# Side-chain swaps in a nanobody against a bacterial cupin domain-containing protein

Target, a cupin domain-containing protein: MPEPHAHATRWTLDATLASLPLPATAKWPDGVFDIEVFARSGTSLELFAPRGEDRQTPHAQDEFYIVVAGEAELHVREADGSMRVLPARPGDALFVAAGVEHRFHAISGDFAAWVVFFPRESA

Starting nanobody, numbered sequentially: QVQLQESGGGLVQPGGSLRLSCAASGTSFFLSGMGWYRQAPGKERELVASITGHFGDYYAESVEGRFTISRDNVKNTLYLQMNSLKPEDTAMYYCRDFFHGSWGQGTQVTVSS

In silico complex, binder last:
């Protein structure tokens, strides 16, 4: 059996962006500007590089966005129904809890963020 | 270098079920965004279902409610569960790895009485 520590890999921003967009869907008529590159044990790494309108809906897992290019505003629905706006600039890390409504707005043409989804804490 | 091998096709009667598998292998392969396509004789290859990450699975309207895409990250295998099969589902079915742009060789599904 190969040893786990001998298995390493590298995903570059350029190569991952070159795979986008994925085929269009009804929800994403201009193509899906997201691709999962890694998934194990409920954790995944994806590149999200929305172009135009971000139509995402709440996710079942907690997530981090790690911004690596461009800029945007993350609009987050607070528990009281109000919207909170978080700037998203290169080098920033943003956390969104499972079930929380959020979308990026004011998306620059080169915006990209790695997204890590991971299991919410057990009750 | 990624290799994809489909299996599970065959001949079934209308209303029957099949489960397609796509085994993925390669020295640097990690499970990534993947999809199932099909190509009927004389038609272009069309996307049937895909898993692209947490931004939503896709199903073509013609198969929604009848087909289910899933994957097993331990076995590096993508699945397509096909229920309530119809003659118009007859096609060669291919899996695709979107990150590398790789295709499998295909598995034939034939639905006829």
């Amino acid at each position: 059996m190969p040893e786990p520590h001998a298995h390493a890999t590298r995903w570059t921003l350029d190569a991952t962006l070159a795979s986008l967009p994925l085929p269009a869907t009804a929800k994403w008529p201009d193509g899906v500007f997201d691709i999962e590159v890694f998934a194990r044990s409920g954790t995944s790494l994806e590149l999200f590089a929305p172009r135009g309108e971000d139509r995402q809906t709440p996710h079942a897992q907690d997530e981090f966005y790690i911004v690596v290019a461009g800029e945007a505003e993350l609009h987050v629905r607070e528990a009281d129904g109000s919207m909170r706006v978080l700037p998203a600039r290169p080098g920033d890390a943003l956390f969104v809890a499972a079930g929380v409504e959020h979308r990026f707005h004011a998306i620059s043409g080169d915006f990209a963020a790695w997204v890590v989804f991971f299991p919410r804490e057990s009750a | 270098q990624v290799q994809l091998q489909e299996s599970g096709g065959g001949l079934v009667q209308p209303g029957g079920s099949l489960r397609l598998s796509c085994a993925a292998s390669g020295t640097s392969f990690f499970l990534s965004g993947m999809g199932w396509y099909r190509q009927a004789p004389g038609k272009e290859r069309e996307l049937v279902a895909s898993i692209t990450g947490h931004f939503g699975d896709y199903y073509a309207e013609s198969v929604e409610g009848r087909f289910t895409i899933s994957r097993d990250n331990v076995k590096n295998t993508l699945y397509l569960q096909m229920n309530s099969l119809k003659p118009e589902d007859t096609a060669m079915y291919y899996c695709r790895d979107f990150f590398h742009g790789s295709w499998g060789q295909g598995t034939q599904v034939t639905v006829s009485s």

All structures are predicted, and the binding outcomes are computed from them rather than measured.

## 1. H54→F

Binder H54, in CDR2, hydrogen-bonds through its side chain to target E46 and Q61 and rests against F117. The swap is predicted to be harmful, so the starting sequence remains the working design. Phenylalanine still meets target F117 but cannot form those hydrogen bonds, suggesting that a ring alone is insufficient here.

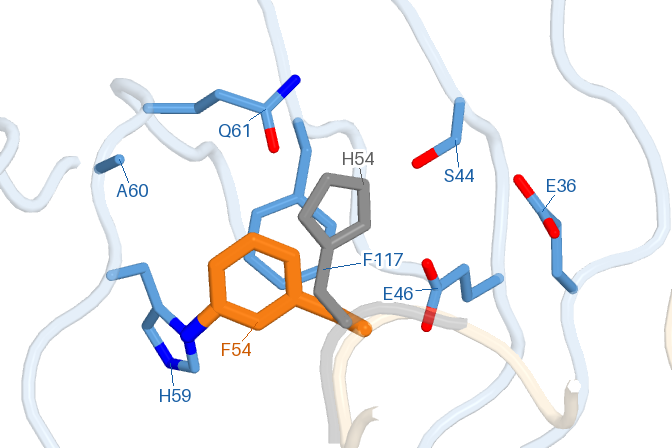
H54→F near target E46, Q61 and F117, with the old side chain gray, the new one orange and target residues blue. Throughout, dashed lines are the polar contacts of just the one model drawn; the description keeps to bonds found in a majority of the models.

## 2. G53→D

Binder G53, in CDR2, lightly contacts target D34, E36 and E46. Predicted binding is far weaker with aspartate. No reliable pose emerges, but repulsion from these acidic neighbors or crowding by the added side chain is plausible.

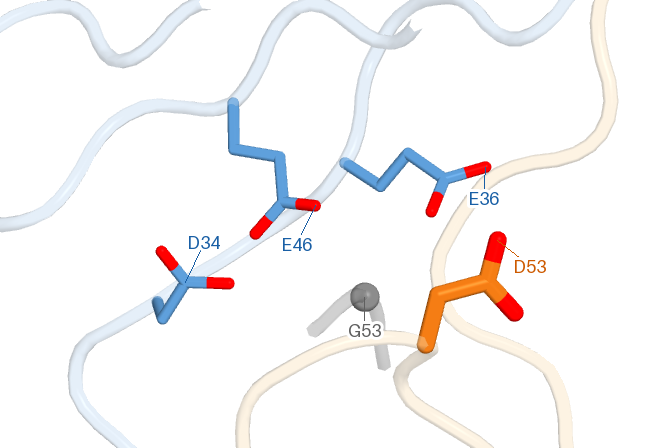
G53→D beside target D34, E36 and E46.

## 3. S32→G and G33→S

In CDR1, binder S32 grazes target E36 and V37, while binder G33 pairs backbone to backbone with E36. This variant comes out ahead in the prediction, and both swaps enter the working design. S33 keeps the pairing and adds a side-chain hydrogen bond to the E36 backbone. That may secure the loop against the target strand, although G32 could also contribute.

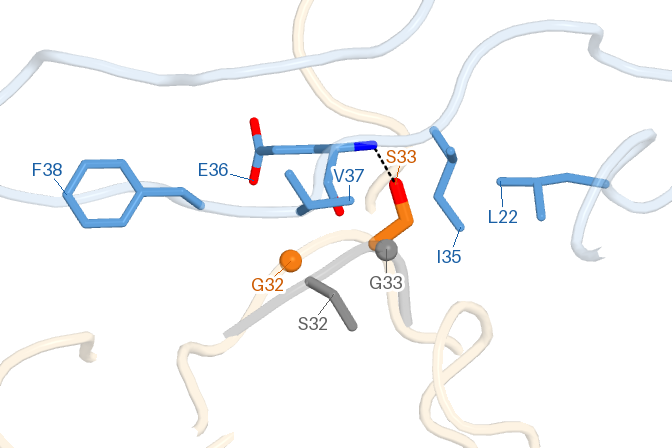
S32→G and G33→S along target I35, E36, V37 and F38.

## 4. G32→H and H54→S

Binder G32 skims target E36 through F38, and the binder's H54 side chain hydrogen-bonds to target S44, E46 and Q61. The variant is expected to be a weaker binder. H32 settles against target V37, while S54 retains bonding to E46 but not S44 or Q61. The thinner polar network may be responsible, though neither swap is tested alone.

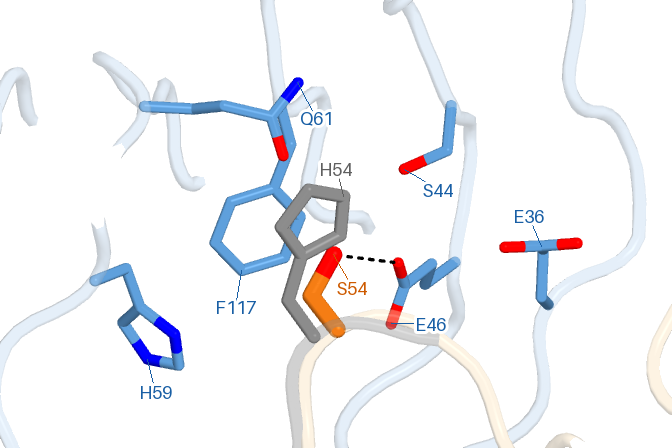
H54→S near target S44, E46 and Q61.

## 5. G32→P and F99→N

Binder G32 makes only light contact, whereas F99 in CDR3 lies against target W11, A15, T16, I35 and V37. The pair comes out behind in the prediction. P32 presses on target E36 through F38, N99 bonds to the E36 backbone, and binder F30 loses target A6, T9 and W11. The new contacts probably cannot repay the lost hydrophobic packing.

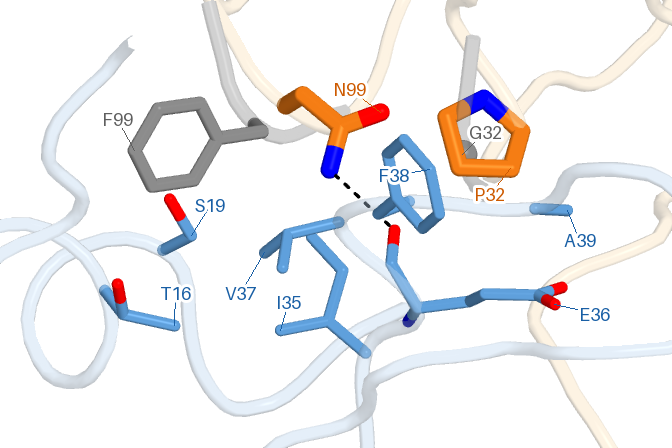
G32→P and F99→N near target I35, E36, V37 and F38.

## 6. F30→Y, T52→P, F55→M and F99→I

Binder F30, in CDR1, covers target A6, T9, W11, F38 and R40. In CDR2, T52 meets target L22, and F55 meets target D34, F48, Q56, H59 and F117. Binder F99 occupies its hydrophobic patch. Together the swaps weaken predicted binding.

P52 gains target V32 and a backbone bond to E36, but Y30, M55 and I99 each reach less of the target. Reduced packing is a likely cause, with no single swap isolated.

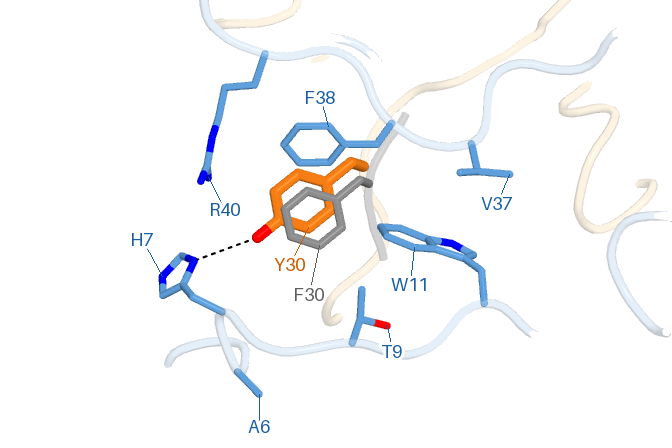
F30→Y among target T9, W11, F38 and R40.

## 7. S28→L and H54→R

Binder S28, in CDR1, brushes the target's N-terminal segment, while H54 bonds to target S44, E46 and Q61. Predicted binding is about unchanged, and neither swap is kept. L28 grazes target W11. R54 forms salt bridges with target D34, E46 and E63, but binder L47 and F55 lose some packing. Those losses and the cost of burying charge may offset the gains.

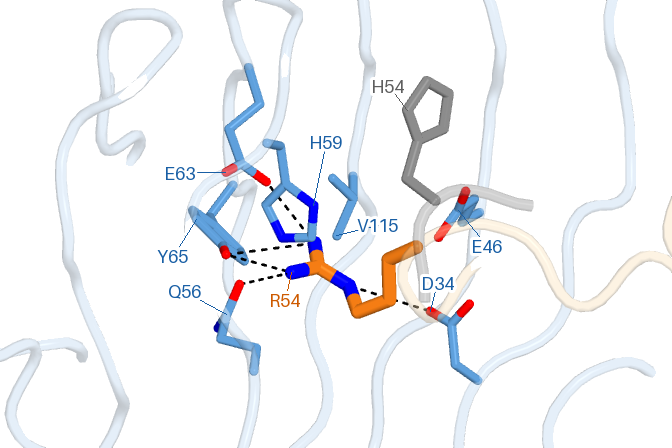
H54→R among target D34, E46, E63 and Y65.

## 8. S33→F, H54→T, F55→R and Y58→L

Binder S33 bonds to target E36, H54 to target E46, and F55 lies against target F48 and F117. Binder Y58, in CDR2, rests on target T25. The variant falls far behind in the prediction. Without a dependable pose, contacts cannot explain the result, though the swaps replace central hydrogen-bonding side chains.

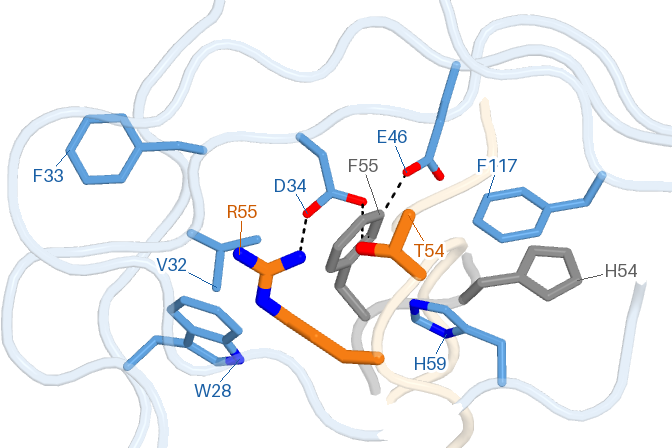
H54→T and F55→R near target D34, E46, H59 and F117.

## 9. F30→I, H54→Y, Y58→N and F98→Y

Binder F30 covers the patch around target W11, H54 bonds around target E46, and Y58 touches target T25. Binder F98, in CDR3, sits on target L22 and P23. The combination is predicted to be harmful.

The pose shifts: I30 loses target A6, T9 and W11, and Y54 bonds through its side chain to target Q56 and Y65 instead. N58 and Y98 keep their partners, which tentatively points to the other swaps.

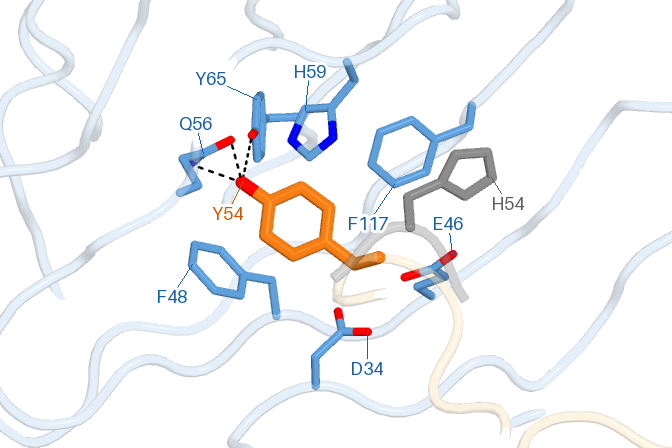
H54→Y near target E46, F48, Q56 and Y65.

## 10. F99→L

Binder F99 contacts target W11, A15, T16, I35 and V37. Leucine is predicted to be harmless but brings no clear gain, so the working design keeps phenylalanine. L99 still reaches T16, I35 and V37, suggesting that a smaller hydrophobic side chain can cover the essential surface.

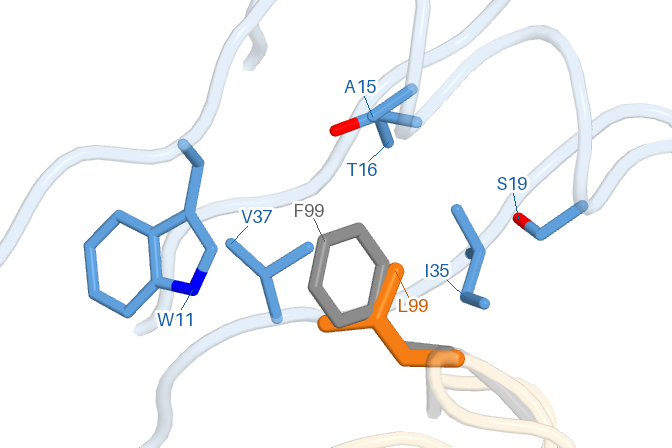
F99→L beside target W11, T16, I35 and V37.

## 11. F30→E, G32→V, S33→G and Y58→E

Binder F30 covers target W11 and F38, G32 and S33 adjoin target E36, and Y58 meets target T25. This variant is expected to be a much weaker binder. E30 trades its packing for a salt bridge to target R40, and V32 meets target V37. G33 loses the E36 bonds, and E58 has no stable partner. The combined losses probably outweigh the new contacts.

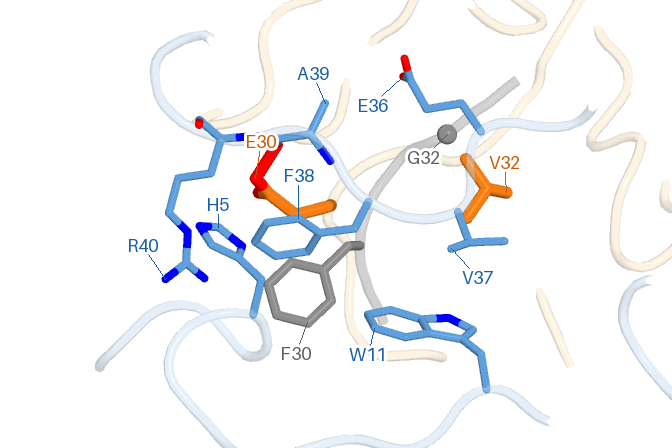
F30→E and G32→V near target W11, V37, F38 and R40.

## 12. L31→Y and F55→Y

Binder L31, in CDR1, skims target V37 through A39, while F55 contacts target D34, F48, Q56, H59 and F117. Predicted binding is weaker. Y31 remains peripheral. Y55 hydrogen-bonds to target D54 but leaves D34, H59 and F117, and binder H54 loses its bond to target Q61. Disturbance of this neighboring histidine may contribute.

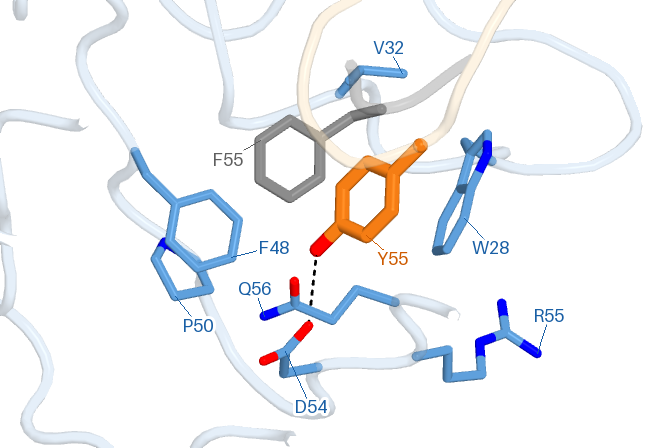
F55→Y among target W28, V32, F48 and D54.

## 13. S28→W, F30→W, L31→T and S33→Y

Within CDR1, binder S28 and L31 touch the target lightly, F30 covers target W11, and S33 bonds to target E36. The swaps are predicted to be very harmful. W28 and T31 gain packing, but W30 makes only glancing contact, and Y33 exchanges the E36 bonds for bonds to target D34. The added bulk may prevent the loop from seating along the strand.

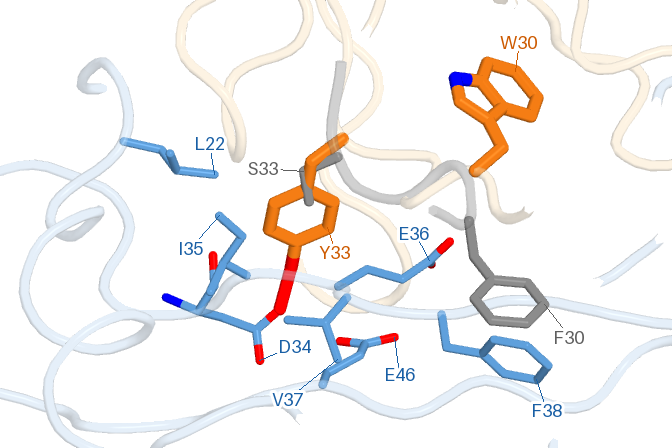
F30→W and S33→Y near target D34, I35, E36 and F38.

## 14. H54→Y

Binder H54 hydrogen-bonds through its side chain to target S44, E46 and Q61. Tyrosine alone comes out behind in the prediction. It lies against target H59 and F117 and keeps a backbone bond to E46, but the side-chain bonds disappear. As with phenylalanine, aromatic packing seems a poor substitute for them.

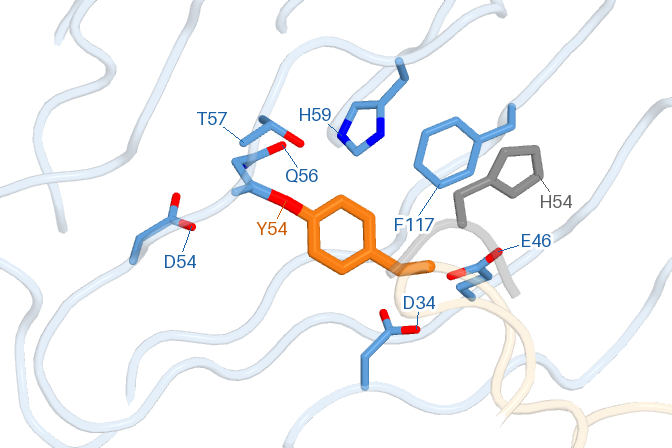
H54→Y beside target E46, H59 and F117.

## 15. G101→K

Binder G101, in CDR3, has no persistent target contact. Lysine is predicted to be helpful and joins the working design. It only brushes target A18 and S19, while binder F30 gains contact with target H5. These small changes do not clearly explain the improvement.

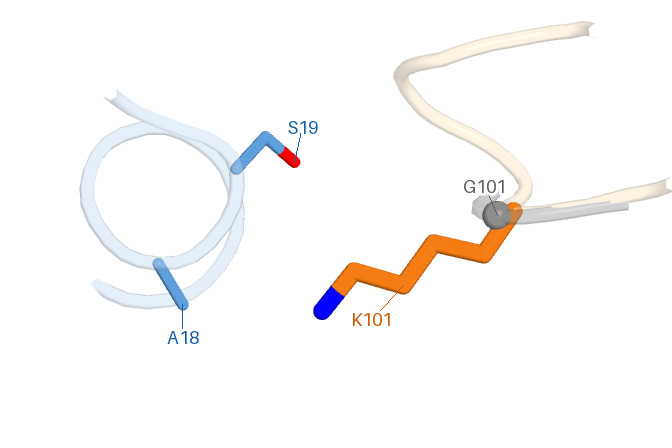
G101→K near target A18 and S19.

## 16. T52→L

Binder T52 rests against target L22. The prediction is essentially level, and threonine stays. Leucine grazes target L22, T25, V32, D34 and E46 without packing firmly, which may be why its extra hydrophobic surface brings no benefit.

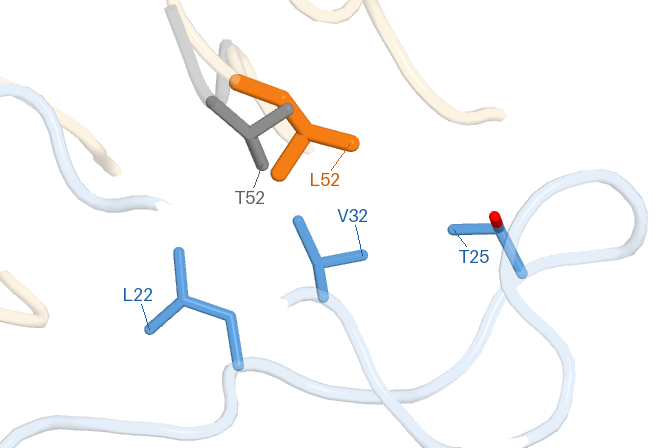
T52→L near target L22, T25 and V32.

## 17. S28→G, T52→L, F55→A and F98→Y

Binder S28 brushes target A6 and T9, T52 meets target L22, and F98 covers target L22 and P23. Binder F55 contacts target D34, F48, Q56, H59 and F117, with a backbone bond to W28. Predicted binding is stronger, and all four swaps enter the working design.

G28 and L52 touch lightly, Y98 keeps its partners, and A55 retains only D34, while binder H54 gains packing against target H59. A smaller neighbor may let the histidine settle, but no individual swap can be credited.

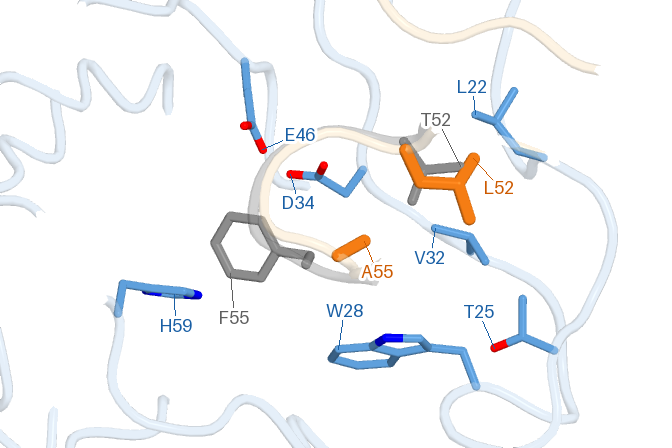
T52→L and F55→A near target L22, V32, D34 and H59.

## The final design and what the predictions favor

The best design is variant 17: QVQLQESGGGLVQPGGSLRLSCAASGTGFFLGSMGWYRQAPGKERELVASILGHAGDYYAESVEGRFTISRDNVKNTLYLQMNSLKPEDTAMYYCRDYFHKSWGQGTQVTVSS

It carries S28→G, S32→G, G33→S, T52→L, F55→A, F98→Y and G101→K. Its interface is confidently modelled, and its predicted binding is far stronger than that of the starting nanobody.

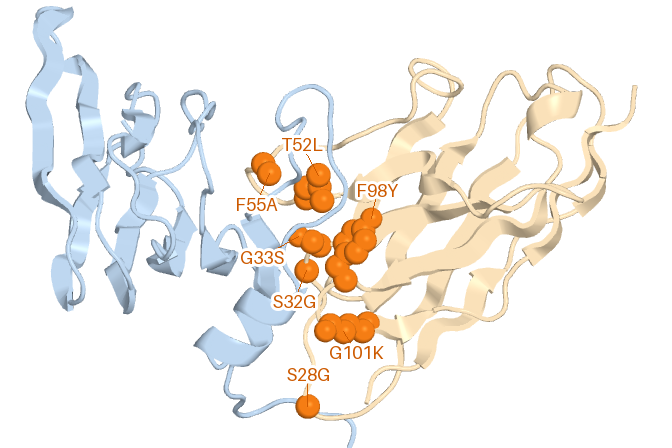
The final complex, with the target pale blue, the binder pale orange and side chains that differ from the start as orange spheres.

The predictions favor a polar center flanked by hydrophobic packing. At the center, a small residue at binder position 33 pairs with the backbone of target E36, best as serine following glycine, while framework R71 forms a salt bridge with E36. Binder position 54 favors a side chain that bonds to target E46 and its polar neighbors: histidine serves, and arginine appears tolerated.

On the flanks, phenylalanine at binder position 30 covers target W11 and F38, and phenylalanine or leucine at 99 covers target I35 and V37. An aromatic ring at binder position 98 meets target L22 and P23, with binder L47 and Y58 resting on target P23 and T25, respectively. The large ring at binder position 55 is dispensable in the final combination, and lysine is favored over glycine at 101.

The predictions argue against aspartate at binder position 53 and phenylalanine or tyrosine at 54. Less certainly, because the evidence comes from combined swaps, they also disfavor bulky residues at 33, asparagine at 99 and replacement of F30.